The target is the addiction module toxin RelE from Campylobacterales.

Target sequence: MYKLDFFEEVESDLLALPQDVFEEANNYFKKYMEDPLKYSQKLFNKDDLNLEGYRKTYIANATYRIVIKVEDNITKIVEVVAVGKREDKEIYKEAYKRISINKSK

Starting nanobody, numbered sequentially rather than by an antibody scheme: QVQLQESGGGLVQPGGSLTLSCAASGYNSEIILEGWFRQAPGKENEGVAAIGTRDDSTTYADSVKGRFTISRDNAKDTVYLRMNSLKPEDTAIYYCASLSISIDENSVNLYWGQGTQVTVSS

All structures and binding outcomes here are computational predictions, and none has been measured.

## Variant 1: position 30

The first replacement is E to R at position 30 in CDR1, where the glutamate has no stable contact with the target. Applied to the starting design, it strongly favors predicted binding, and this variant becomes the template. R30 only grazes target L4 and D5, too little to explain so large a gain. Exchanging a negative charge for a positive one near the acidic D5 may contribute.

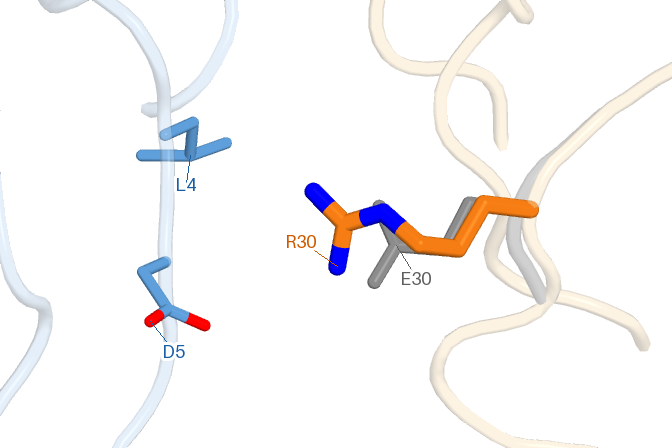
E to R at position 30 beside L4 and D5, with the old side chain gray, the new one orange and target residues blue. Here and below, any dashes link polar atoms that lie close in one sampled model; the text follows the consensus of the predictions, so the two can differ.

## Variant 2: position 108

Here V to Y at position 108 in CDR3 is examined. The valine nestles among target L4, F29, K30 and M33, and its backbone hydrogen-bonds to K30. Predicted binding is greatly diminished, and the template stands. The variant cannot be placed on the target with confidence, so its contacts are unknown. A tyrosine ring is probably too bulky for this site.

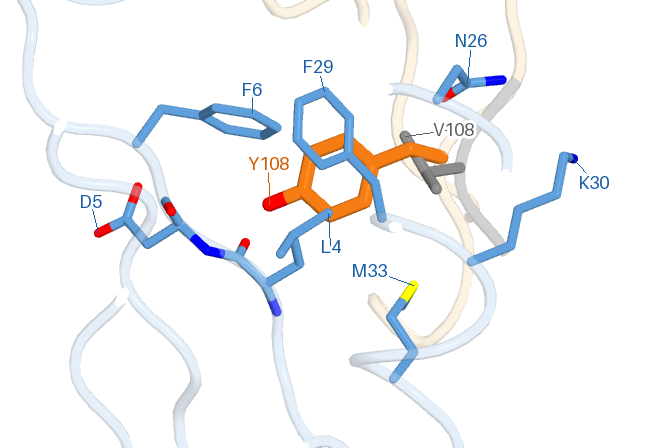
V to Y at position 108, laid onto the template's pose near target L4, F29, K30 and M33.

## Variant 3: position 32

I32 in CDR1 rests against target F6. For the variant with I to V at position 32, predicted affinity stays about level, and the template is kept. Valine still reaches F6, suggesting that the extra carbon of isoleucine adds little.

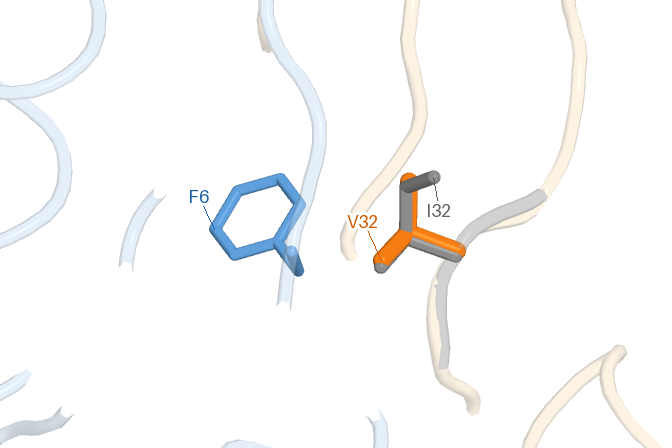
I to V at position 32, with target F6.

## Variant 4: positions 33 and 54

This variant combines L to I at position 33 in CDR1 with R to Y at position 54 in CDR2. L33 lies against target E11, while R54 forms a salt bridge with D5 and a hydrogen bond to the F6 backbone. Predicted affinity is reduced, and neither replacement is kept. I33 meets target E11 and L14, and Y54 leans on E8 without arginine's polar bonds. Losing the salt bridge is a plausible cause, but the two effects cannot be separated.

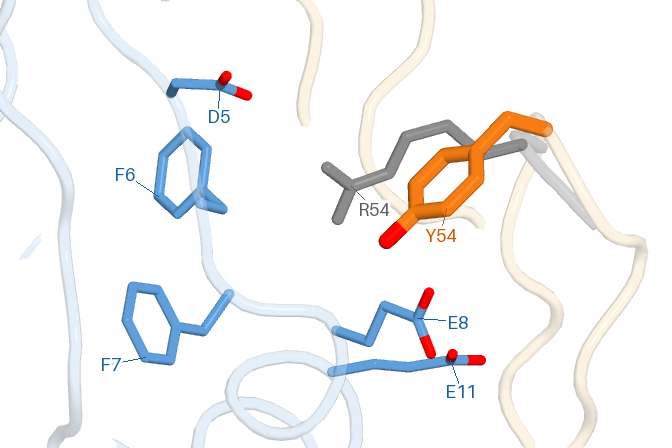
R to Y at position 54, near target D5, F6 and E8.

## Variant 5: positions 33 and 59

L to I at position 33 is now paired with T to V at position 59 in CDR2. The leucine contacts target E11, and the threonine S12 and L15. Applied to the template, the pair disfavors predicted binding and is dropped. Both new residues keep the same partners, so the contacts offer no explanation. Isoleucine, common to this variant and the previous one, may fit poorly because it branches near the backbone, though it is not tested alone.

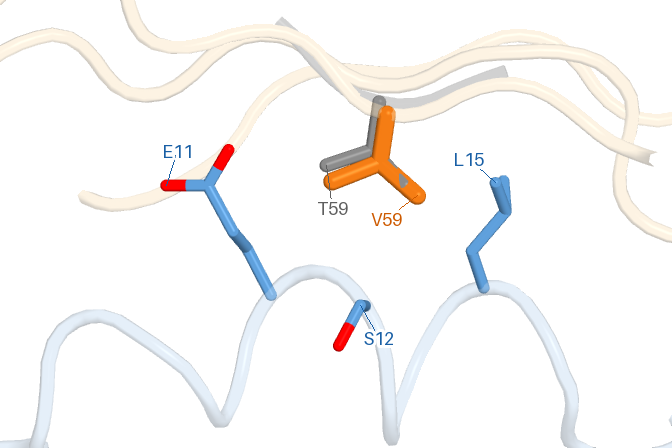
T to V at position 59, with target E11, S12 and L15.

## Variant 6: positions 33 and 107

Here L to M at position 33 is examined with S to T at position 107 in CDR3. L33 contacts target E11, and S107 brushes the target's M33. Predicted binding is enhanced, and both replacements enter the template. The binder's new methionine reaches target L14 and F22 as well as E11, while T107 lightly touches target K30 and M33. A long, flexible side chain plausibly fills this hydrophobic patch better, although threonine may share the credit.

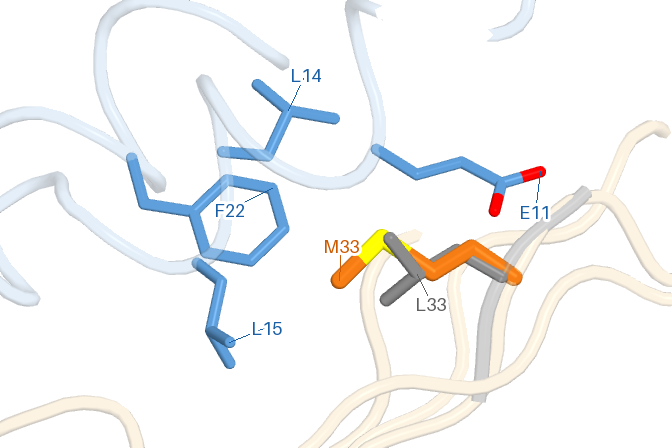
L to M at position 33, among target E11, L14, L15 and F22.

## Variant 7: positions 32 and 108

I to V at position 32 accompanies V to S at position 108. I32 sits against target F6, and V108 among target L4, F29, K30 and M33. For this variant, predicted affinity falls sharply, and the template stands. V32 keeps F6. S108 hydrogen-bonds to target N26 and still touches F29, which binder L99 now also meets. However, it loses the rest of valine's contacts, and binder N109 loses its hydrogen bond to K30. The small, polar serine probably leaves a hydrophobic site underfilled.

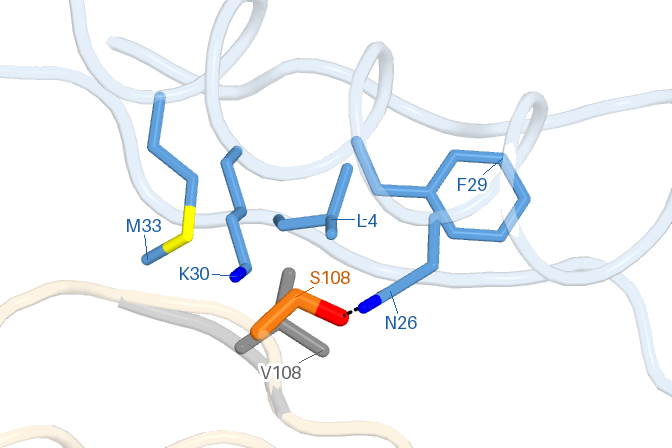
V to S at position 108, with target L4, N26, F29, K30 and M33.

## Variant 8: position 32

I to V at position 32, the contact with target F6, is tried alone on the current template. Predicted affinity is essentially unchanged, and isoleucine stays. V32 retains F6. The hydrogen bonds from binder V108 and N109 to target K30 disappear at no evident cost, which suggests that their loss does not explain the previous result.

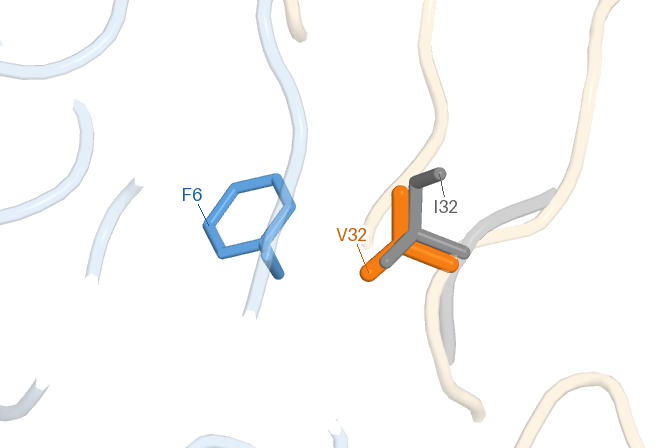
I to V at position 32, next to target F6.

## Variant 9: position 103

I103 in CDR3 makes no lasting contact with the target. Applied to the template, I to D at position 103 disfavors predicted binding and is not kept. Aspartate makes no such contact either, so the cause is unclear. An effect on loop shape or overall charge is possible.

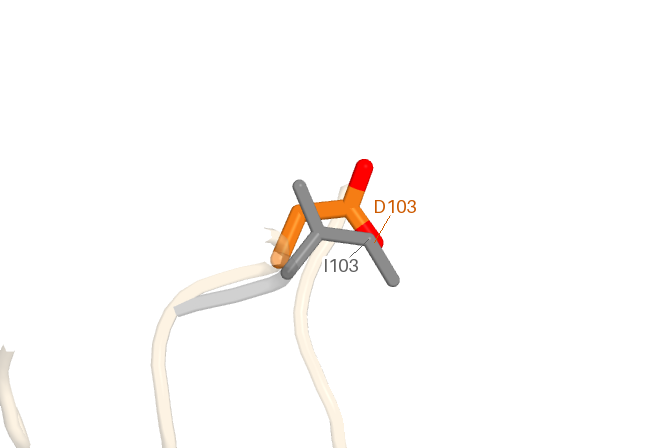
I to D at position 103, with no target residue close enough to draw.

## Variant 10: positions 101 and 108

Here I to V at position 101 in CDR3 is examined with V to S at position 108. Both original residues contact target L4, and V108 also meets target F29, K30 and M33. Predicted binding is greatly diminished, and the pair is discarded. V101 only skims target L4, F6 and M33, while S108 trades valine's contacts for hydrogen bonds to N26. Binder N106 gains target M1, but binder M33 loses L14 and N109 loses K30. Shrinking both side chains likely loosens the packing around L4.

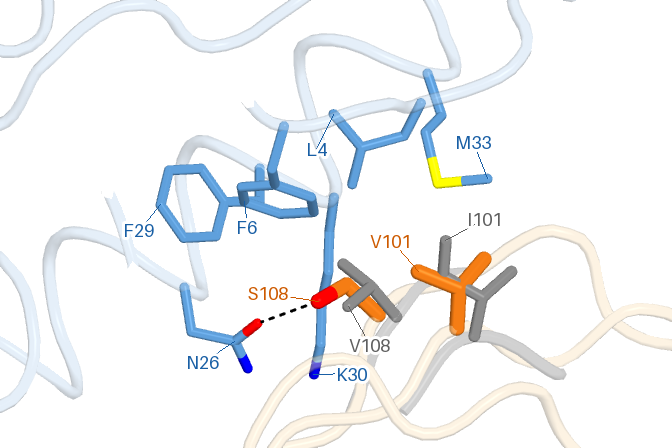
I to V at position 101 and V to S at position 108, near target L4, F6, N26 and F29.

## Variant 11: positions 32 and 101

I32 and I101 lie against target F6 and L4, respectively. For the variant with I to V at both positions, predicted affinity stays roughly level, and the template is retained. V32 holds F6, V101 grazes target L4 and M33, and the V108 backbone bond to K30 is lost. Modest trimming seems tolerable while valine occupies position 108.

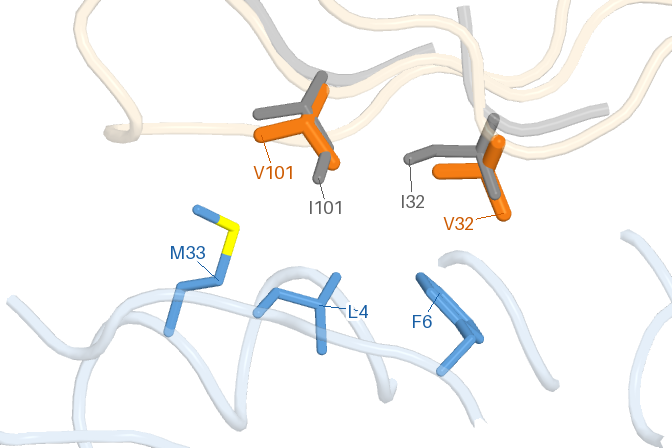
I to V at positions 32 and 101, with target L4, F6 and M33.

## Variant 12: positions 28 and 108

N to T at position 28 in CDR1 joins V to S at position 108. N28 has no regular partner on the target, whereas V108 fills the site lined by L4 and F29. Predicted affinity is much reduced, and neither replacement is adopted. T28 also finds no partner. S108 again bonds to target N26 in place of valine's packing, and binder N109 releases K30. The contacts point mainly to serine.

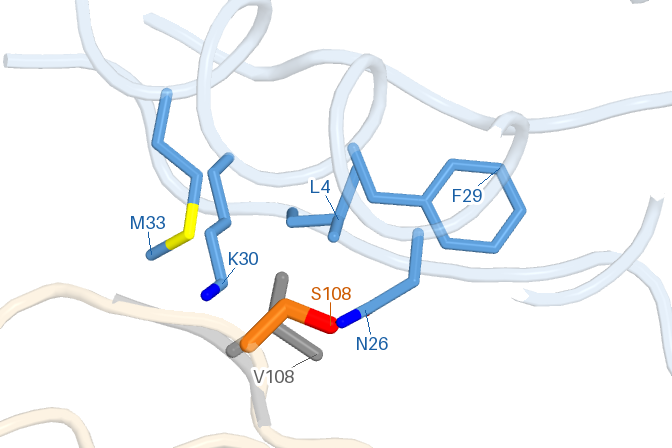
V to S at position 108, near target L4, N26 and F29.

## Variant 13: positions 55 and 105

This variant carries D to Y at position 55 in CDR2 and E to Q at position 105 in CDR3. D55 has no consistent target contact, and E105 just reaches target K3 and M33. Applied to the template, the pair is about neutral for predicted binding and is not kept. Y55 stays unengaged and Q105 makes the same faint contacts, so neither acidic charge appears essential.

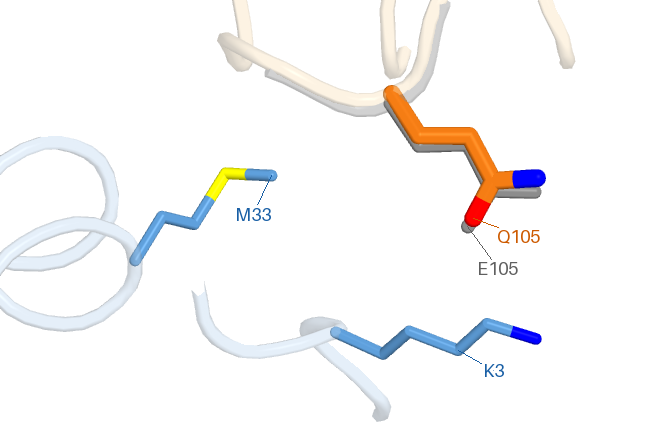
E to Q at position 105, beside target K3 and M33.

## Variant 14: position 108

Here V to S at position 108 is examined alone, replacing the residue that contacts target L4, F29, K30 and M33. Predicted binding is diminished, and valine stays. S108 bonds to N26 and retains only F29 among those partners. Binder L99 gains F29 and N106 gains M1, while N109 loses K30. Serine is thus unfavorable by itself, probably because its hydrogen bonds cannot repay the lost hydrophobic packing. The steeper falls in the paired variants suggest that their other replacements add to the cost.

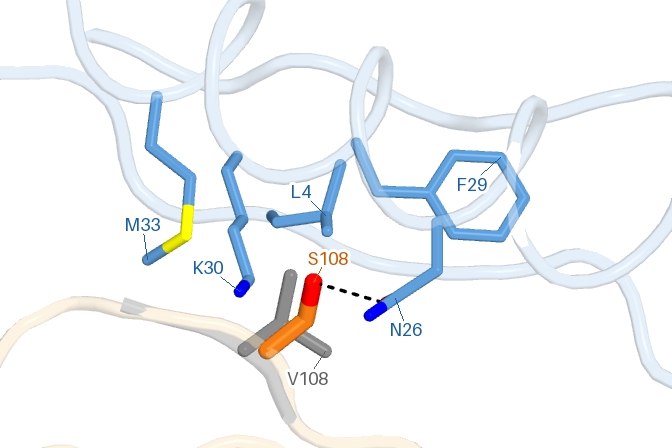
V to S at position 108, among target L4, N26, F29, K30 and M33.

## Variant 15: position 102

S102 in CDR3 does not steadily engage the target. For the variant with S to D at position 102, predicted affinity stays about level, and serine is kept. D102 is likewise unengaged, though binder N106 picks up target M1. Aspartate is tolerated here but not at position 103, which argues against overall charge as the problem there.

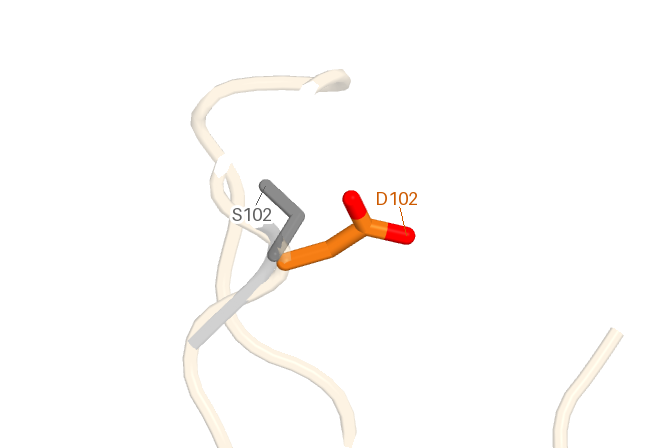
S to D at position 102, with no target residue near enough to show.

## Variant 16: position 101

The replacement is I to A at position 101, where isoleucine presses against target L4. Predicted affinity is reduced, and the template stands. A101 makes no persistent contact with the target. Valine, which still grazes L4, is tolerated in variant 11, so alanine is probably too short.

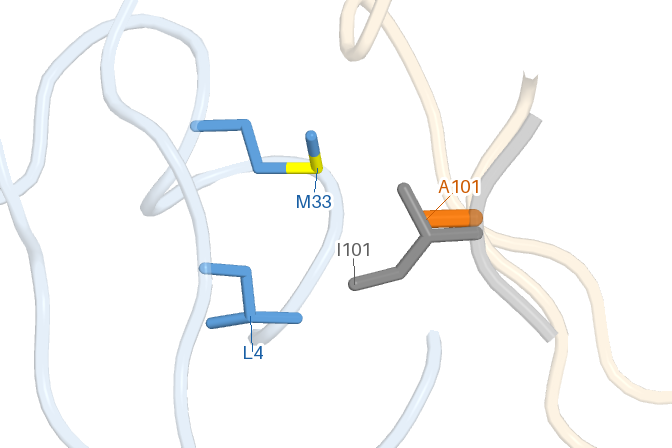
I to A at position 101, near target L4 and M33.

## What the predictions favor

The best design is variant 6, which carries R30, M33 and T107. It has a confidently modelled interface and is predicted to bind far better than the starting nanobody.

Final sequence: QVQLQESGGGLVQPGGSLTLSCAASGYNSRIIMEGWFRQAPGKENEGVAAIGTRDDSTTYADSVKGRFTISRDNAKDTVYLRMNSLKPEDTAIYYCASLSISIDENTVNLYWGQGTQVTVSS

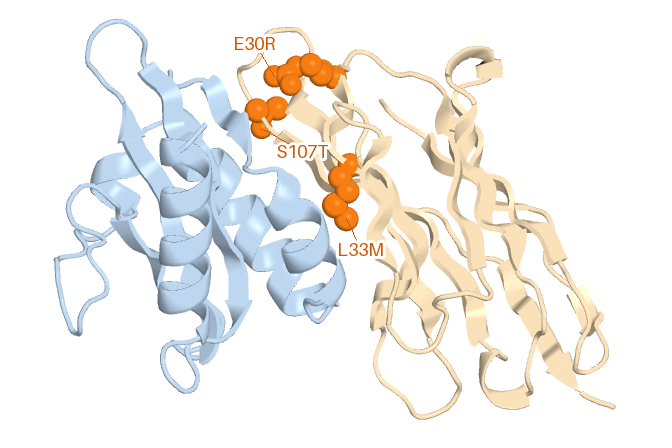
The final complex, with the target pale blue, the binder pale orange and side chains that differ from the start as orange spheres.

The predictions favor closely fitted hydrophobic side chains. Position 108 is best served by valine, set among target L4, F29, K30 and M33. Position 101 needs enough length to reach target L4, and position 32 accepts isoleucine or valine against F6. Methionine at position 33, reaching target L14 and F22, is favored in combination with T107. At the edge, arginine is strongly preferred to glutamate at position 30, near target D5.

Residues that were never varied supply much of the remaining interface. Binder F37, A50, L99, L110 and W112 together cover target F6, L15 and F22. Hydrogen bonds link binder G52 and S57 to target E11, N45 to Q19, and W112 to E23.

The predictions disfavor tyrosine or serine at position 108, alanine at 101 and aspartate at 103. Isoleucine at 33, tyrosine at 54 and valine at 59 also warrant caution, although they are tested only in pairs.